# Substitutions in an antibody Fv against a helix-turn-helix domain protein

The target is a helix-turn-helix domain protein from Bacteroidota.

Target sequence: MLFNLIGKSMAKREKVNLNRLRIVLAEKNKTNRWLAEQLGVTEGTVSKWATNTHQPTLETLYQISVLFKIDIHDLIESTLPKK

Starting Fv, numbered sequentially along each chain: VH: QVQLVQSGAEVKKPGSSVKVSCKASGGSIVVFANSWVRQAPGQGLEWMGWILLLLGKTNYAQKFQGRVIITADESSNTAYMELNSLKSEDTAVYYCAKAVLLFPPGVSGYRVTPIDIWGQGTMVTVSS VL: DIVLTQTPLSLPVSLGDQASISCRSSQSLLGSDGDNELHWYLQKPGQSPKLLIYKASNRYSGVPDRFSGSGSGTDFTLKISRVEAEDLGVYFCSQTLNPERMTFGAGTKLELK

Predicted starting complex, target first:
């Protein structure tokens, strides 16, 4: 039991939602493919960003914010509880 | 889906200047490396420079430094290349072309993708 | 600037031949991330160049599998397993290792004997 608890925490990392790219893409009515074409990356890379499996760099988030004409903070999840 | 459409052919006299336009559709020039490449008749490709609007930066090939000015207008989604003090050896097809800035993790600074979309080309002829 | 030297400058072939084009770089194009920043283009007569191979060995979308790229560091090769008429034209290598200055090779003309 003890090894299993330690092993699970070490063997599988829980996915953390840090970016809001999926939400912003939906709000702008744009696909992963469209964004991949705009940024010169693969659709798979954008998919990993949108699922929060991987994170874009801060410079990439800046690039996306300029592309969509939104605040970079719209691309980042709030870490504070809502009222 | 990104397309680049250039202004029409021009005939110029030595000593004059030319300004070629490149209008983008299907994407925003803000995130591109808006690139210019020329090709003299029967010759190879010559990179002239690019403008990196996101970084507020312009890079020129050493050969063209001081004669070329690359600019862009975000509101019209159009890039421009101006070549001054034209000579007969500047007779060439001038291409605008798209690459994109990349900010991959673990890389100092930035990378640029290979050019993947080219305009149709603009023939500039310099003759007396 | 990074100099790219292509050989041969002219490559006469018959349709159905295998073709091989070399690009040699004046310095290593292997980036710190393990990618080689060497790319191949085809320019058919009267057309703009088109991307064929990026990062030494990756086929661009829509490029037939008879095209393959290989090499690392300073020595790179483009191969066409069976040349077709639509493959005729001029092949250029280019590098993007230096994000301040892109360069091209002089080109290799693939033409019928």
């Amino acid at each position: 039991m003890l090894f299993n608890l330690i092993g699970k925490s070490m063997a599988k990392r829980e996915k953390v939602n840090l970016n809001r790219l999926r939400i912003v893409l939906a709000e702008k009515n744009k696909t992963n493919r469209w964004l991949a074409e705009q940024l010169g990356v693969t659709e798979g890379t954008v998919s990993k960003w949108a699922t929060n499996t991987h994170q874009p760099t801060l410079e990439t988030l800046y690039q996306i914010s300029v592309l969509f004409k939104i605040d970079i903070h719209d691309l980042i999840e709030s870490t504070l509880p809502k009222k | 889906q990104v397309q680049l459409v250039q202004s029409g052919a021009e005939v110029k006299k030595p000593g004059s200047s030319v300004k070629v336009s490149c209008k983008a559709s299907g994407g925003s020039i803000v995130v591109f490396a808006n690139s210019w490449v020329r090709q003299a008749p029967g010759q190879g490709l010559e990179w002239m420079g690019w403008i990196l609007l996101l970084l507020g930066k312009t890079n020129y090939a050493q050969k063209f430094q001081g004669r070329v000015i690359i600019t862009a207008d975000e509101s019209s989604n159009t890039a421009y290349m101006e070549l001054n003090s034209l000579k007969s050896e500047d007779t060439a097809v001038y291409y605008c072309a798209k690459a994109v800035l990349l900010f991959p993790p673990g890389v100092s600074g930035y990378r640029v993708t290979p050019i993947d979309i080219w305009g149709q080309g603009t023939m500039v002829t310099v003759s007396s | 600037d990074i100099v790219l030297t292509q050989t041969p400058l002219s490559l006469p072939v018959s349709l159905g031949d295998q073709a091989s084009i070399s690009c040699r770089s004046s310095q290593s194009l292997l980036g710190s991330d393990g990618d080689n920043e060497l790319h191949w283009y085809l320019q058919k007569p009267g057309q703009s160049p088109k991307l064929l191979i990026y990062k030494a060995s990756n086929r661009y979308s829509g490029v037939p599998d008879r095209f393959s790229g290989s090499g690392s560091g300073t020595d790179f090769t483009l191969k066409i397993s069976r040349v077709e008429a639509e493959d005729l034209g001029v092949y250029f290598c280019s590098q993007t290792l230096n994000p301040e200055r892109m360069t091209f090779g002089a080109g290799t003309k693939l033409e019928l004997k």

All structures here are computer models, and the binding outcomes drawn from them are predictions, not measurements.

## Design 1

The VH S108P substitution in CDR-H3 seems to do nothing to predicted binding. Neither serine nor proline keeps a steady contact with the target, and the starting Fv remains the parent sequence.

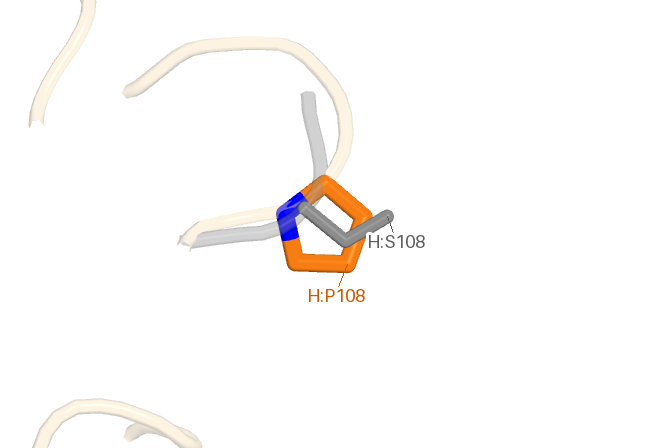
VH S108P, with the old side chain gray and the new one orange; target residues, blue in other close-ups, are too distant to appear. Dashes in these pictures mark polar contacts in a single prediction; the discussion ignores those that don't recur across predictions.

## Design 2

With VH L54F, V100I, L102F and F103Y, predicted binding weakens. In the parent, VH L54 in CDR-H2 rests against target Y62, Q63 and V66. In CDR-H3, V100 and L102 lie by target L39 and G40, and F103 meets target T57, E59 and Q63. Every replacement is larger, so crowding is plausible, but the variant cannot be placed reliably on the target.

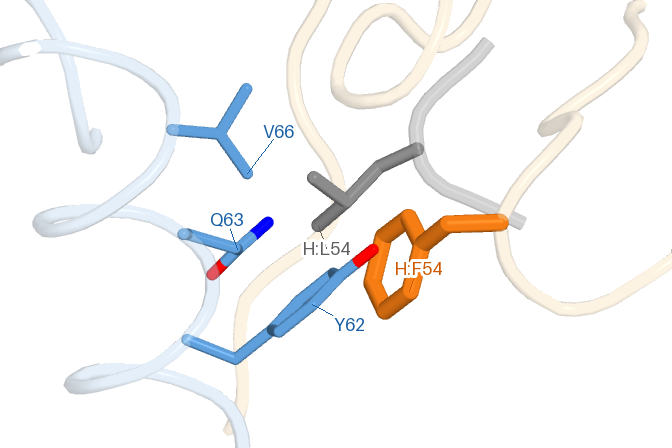
VH L54F with target Y62, Q63 and V66.

## Design 3

Following VH G27P, S28G, F32Y and L102I, predicted affinity decreases relative to the parent sequence. VH S28 in CDR-H1 originally makes a backbone hydrogen bond to target Q38, while the other three only graze the target. Moving glycine and adding proline may reshape CDR-H1, though the new complex is too uncertain to confirm this.

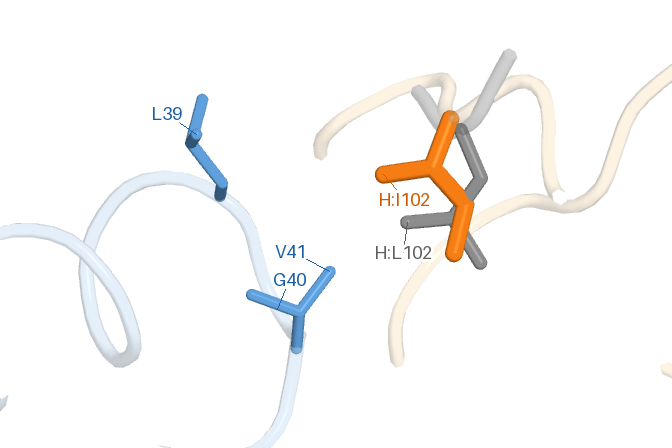
VH L102I with target L39, G40 and V41.

## Design 4

The VH L101Y variant is predicted to bind worse. In the parent, this CDR-H3 leucine makes a backbone hydrogen bond to target Q63. Tyrosine offers the same backbone atoms, so its bulky ring may instead disturb the loop's position; no dependable binding geometry emerges.

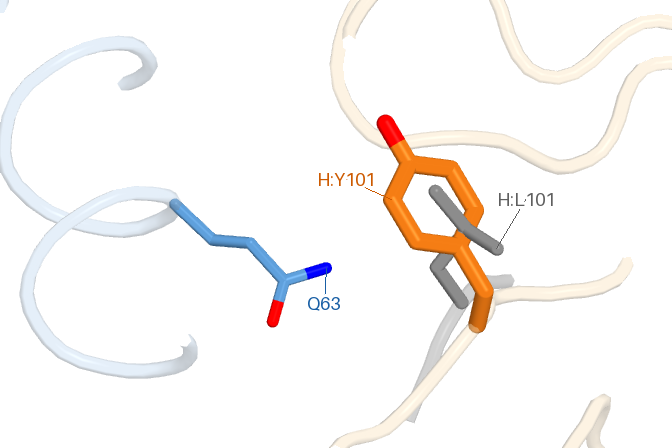
VH L101Y beside target Q63.

## Design 5

Together, VH G27H, V100S, F103E and P104H seem to hurt predicted binding, and the new contacts are unresolved. Serine removes nonpolar surface that VH V100 sets against target L39 and G40. Glutamate at VH 103 puts a negative charge where the ring meets target E59, itself acidic. Either could contribute.

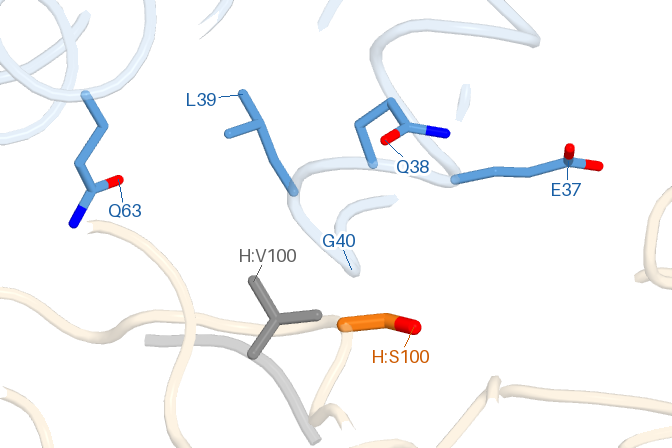
VH V100S with target E37, Q38, L39, G40 and Q63.

## Design 6

With VH L101F, modeled binding weakens. The parent's backbone hydrogen bond to target Q63 can no longer be traced, because the Fv's placement is uncertain. Phenylalanine and tyrosine both lose ground, which suggests that the trouble lies in the aromatic ring more than in tyrosine's hydroxyl.

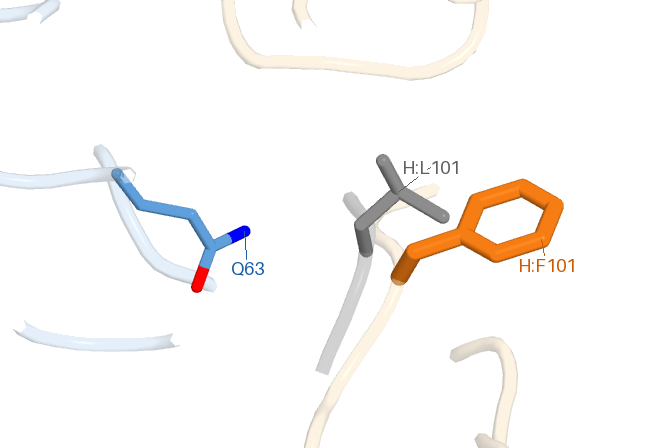
VH L101F beside target Q63.

## Design 7

Computed affinity following VH P105G falls below that of the parent sequence. This CDR-H3 proline leans on target T57, whereas the glycine variant has no well-defined bound arrangement. Glycine removes both the ring's contact surface and its restraint on the backbone, and either loss could matter.

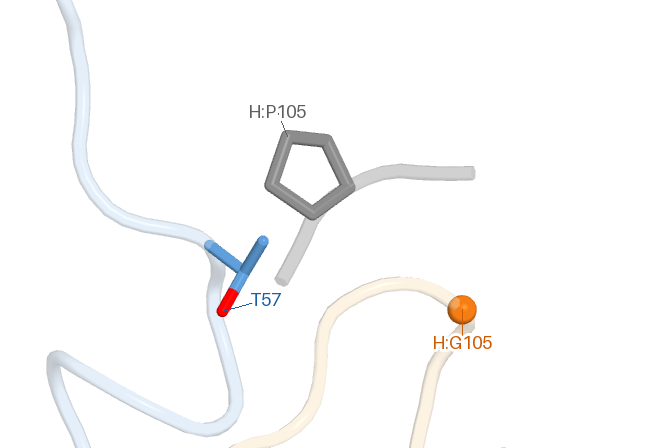
VH P105G near target T57, with the variant overlaid on the parent's pose.

## Design 8

The VH V100I variant probably binds better, according to the prediction. Valine at this CDR-H3 position contacts target L39 and G40, while isoleucine contacts L39. Isoleucine keeps valine's branching and adds a carbon, which may suit this nonpolar spot, although the contacts alone do not explain the gain. V100I joins the parent sequence.

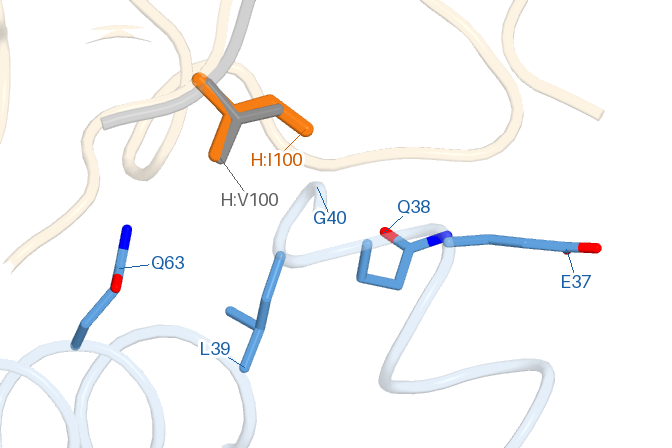
VH V100I with target E37, Q38, L39, G40 and Q63.

## Design 9

The VH P114A substitution in CDR-H3 seems to help predicted binding. Neither residue holds a steady target contact, but the interface shifts elsewhere. VH V31 gains a backbone hydrogen bond to target Q63, and VH K98 gains hydrogen bonds to the backbone of target E37 and Q38, while VH I100 loses its contact with target L39. Removing proline may let the loop settle differently. P114A is carried forward alongside V100I.

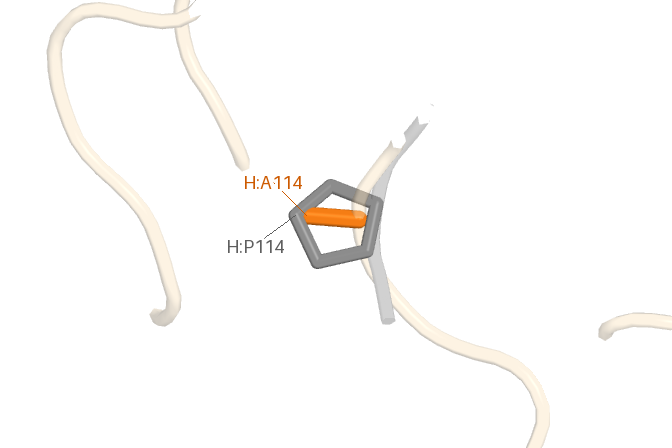
VH P114A, with no target residue near enough to draw.

## Design 10

With VH G26T, L101I, F103Y and P104G, predicted binding weakens sharply. In the parent, VH G26, L101 and F103 make backbone hydrogen bonds to target Q38, Q63 and T57, respectively. Such bonds depend on loop shape, which exchanging glycine and proline residues could alter. The variant's model is too uncertain to identify a cause.

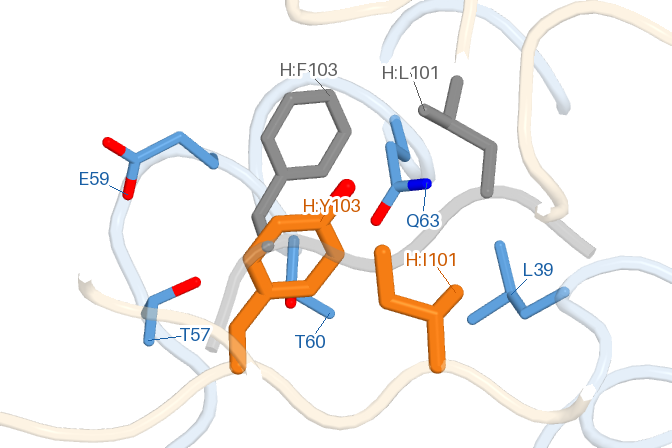
VH F103Y and L101I with target L39, T57, E59, T60 and Q63.

## Design 11

Following VH D116Y in CDR-H3, predicted affinity decreases against the parent sequence. Aspartate only brushes target E37 and G40, while tyrosine sits firmly against G40. The contacts do not explain the decline: closer packing at one position need not improve the whole design.

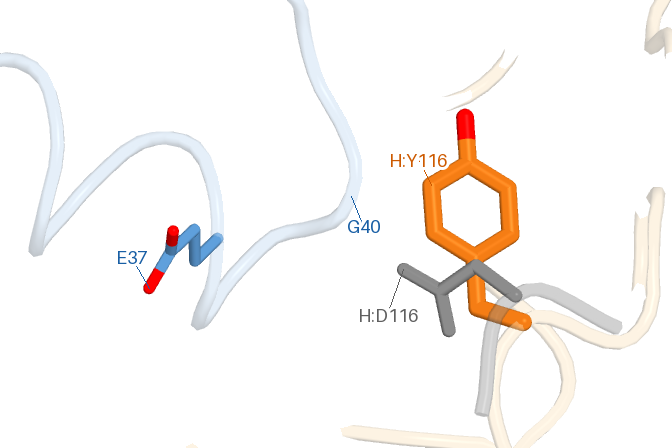
VH D116Y with target E37 and G40.

## Design 12

The VH S108P variant of the current parent is predicted to bind far worse. Serine has no lasting target contact to lose, yet with proline the complex becomes poorly defined. The same substitution is neutral in design 1, before VH V100I and P114A, so its effect may depend on the rest of CDR-H3.

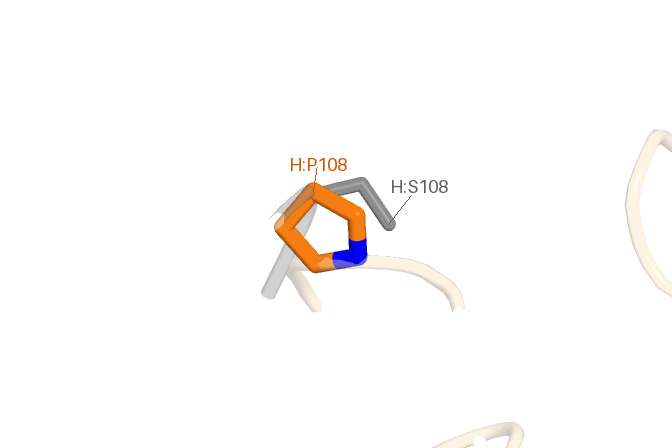
VH S108P, with no target residue within drawing range.

## Design 13

Combining VH V31A, L102I, F103N and P105Y seems to hurt predicted binding badly. Alanine shortens the CDR-H1 side chain lying against target Q63 and L67, asparagine removes the ring beside target E59 and Q63, and tyrosine replaces the proline next to target T57. Lost packing is a reasonable inference, but the new contacts cannot be read reliably.

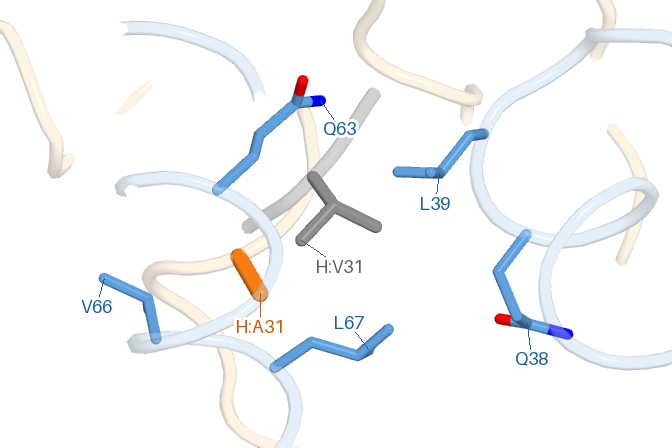
VH V31A with target Q38, L39, Q63, V66 and L67.

## Design 14

With VH V31G, L54K and F103N plus VL S61Y, modeled binding weakens greatly, leaving no trustworthy geometry. In the parent, the three VH side chains are hydrophobic and lie along the target helix bearing Q63, while VL S61 in CDR-L2 has no steady contact. Removing those VH side chains or making them polar probably undermines the packing, though their effects cannot be separated.

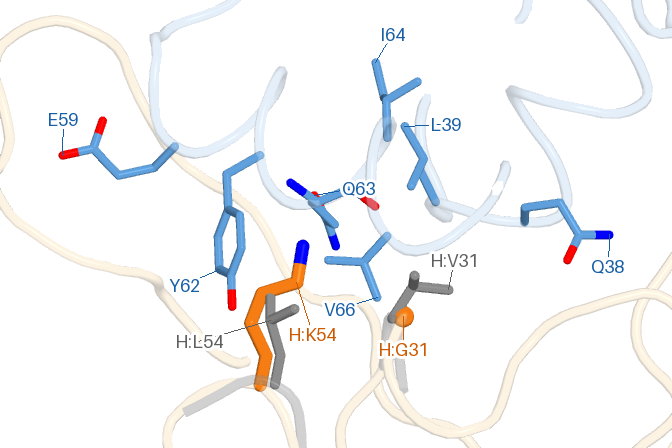
VH V31G and L54K overlaid on the parent's pose, with target residues including Q38, Y62, Q63 and V66.

## Design 15

Predicted affinity following VH L54S drops far below that of the parent sequence. Leucine covers target Y62, Q63 and V66, whereas the serine variant finds no convincing placement. This single substitution isolates the position and suggests that a small polar side chain cannot replace leucine against that largely nonpolar surface.

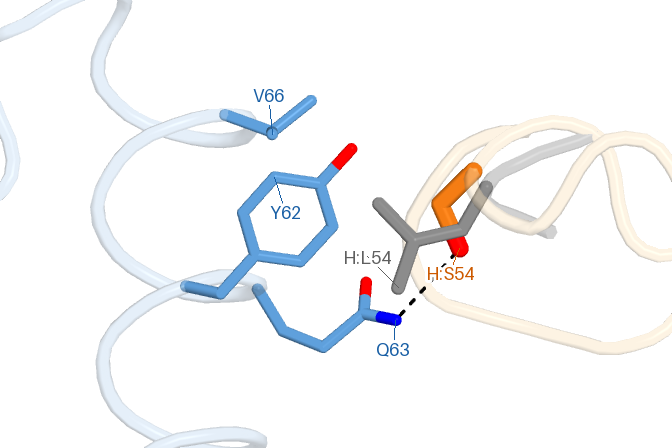
VH L54S with target Y62, Q63 and V66.

## Design 16

The VH L54G variant is expected to bind far worse. Glycine has no side chain to offer target Y62, Q63 and V66, and the complex is again uncertain. Since glycine and serine both fare poorly, the loss of leucine's hydrophobic bulk is the likely common cause.

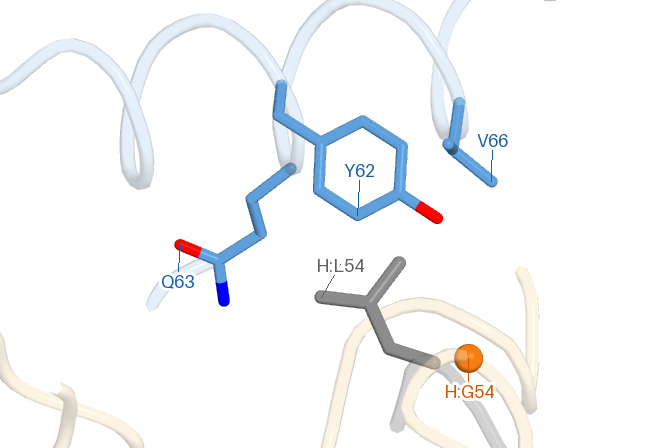
VH L54G overlaid on the parent's pose, with target Y62, Q63 and V66.

## Design 17

Together, VH V31I, S108P and V112I and VL Y54N seem to help predicted binding. VH I31 keeps valine's contacts with target Q63 and L67, including the backbone hydrogen bond to Q63, and also reaches target Q38 and V66. VH 108 and 112 make no steady contact before or after, and framework position VL 54 loses a glancing contact with target T42.

The longer reach of VH I31 is a plausible explanation, but no variant tests it alone. VH S108P is evidently tolerated in this combination, and all four substitutions are kept.

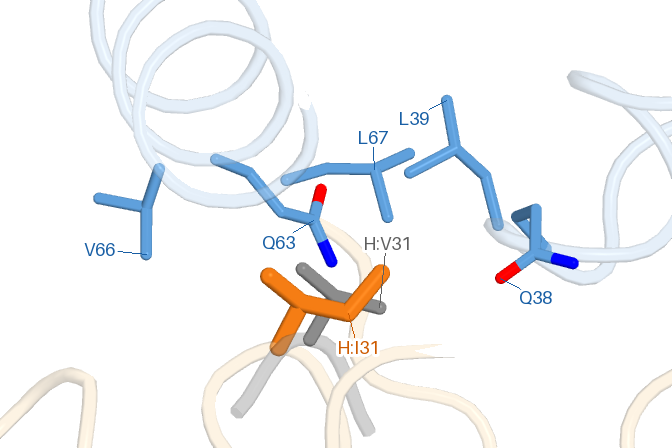
VH V31I with target Q38, L39, Q63, V66 and L67.

## The resulting Fv

Design 17 is the best overall, carrying VH V31I, V100I, S108P, V112I and P114A with VL Y54N. It is predicted to bind far better than the starting Fv, and its interface is modeled with moderate confidence.

Final sequence: VH: QVQLVQSGAEVKKPGSSVKVSCKASGGSIVIFANSWVRQAPGQGLEWMGWILLLLGKTNYAQKFQGRVIITADESSNTAYMELNSLKSEDTAVYYCAKAILLFPPGVPGYRITAIDIWGQGTMVTVSS VL: DIVLTQTPLSLPVSLGDQASISCRSSQSLLGSDGDNELHWYLQKPGQSPKLLINKASNRYSGVPDRFSGSGSGTDFTLKISRVEAEDLGVYFCSQTLNPERMTFGAGTKLELK

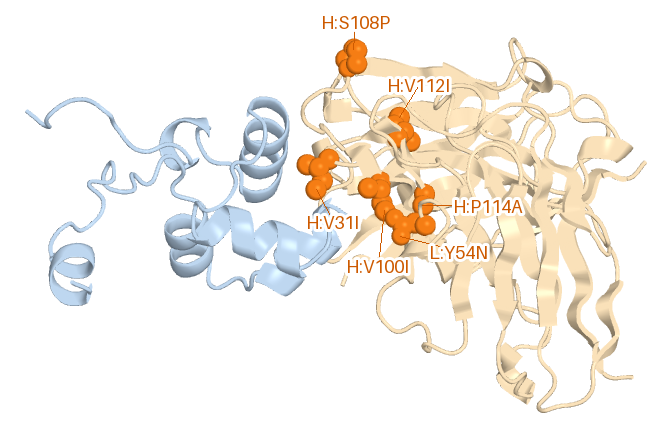
The final complex, with the target pale blue, the Fv pale orange and side chains that differ from the start as orange spheres.

## What this target wants from a binder

The predictions favor hydrophobic VH side chains along the target helix carrying E59, Y62, Q63, V66 and L67. Leucine at VH 54 has the clearest support. Valine at VH 30, isoleucine at VH 31 and phenylalanine at VH 103 complete that modeled surface, though none is tested alone. Near target L39 and G40, isoleucine is favored over valine at VH 100, and beside target T57, proline is favored over glycine at VH 105.

Hydrogen bonds involving the backbone tie VH G26 and K98 to target Q38, VH I31 and L101 to target Q63, VH L54 to target Y62, and VH F103 to target T57. Loop shape therefore probably matters, even away from the interface: alanine is favored over proline at VH 114, while the outcome with proline at VH 108 depends on the surrounding sequence.

The predictions disfavor serine or glycine at VH 54, aromatic rings in place of VH L101, tyrosine at VH 116, and combinations that strip hydrophobic bulk from VH 31 and 103.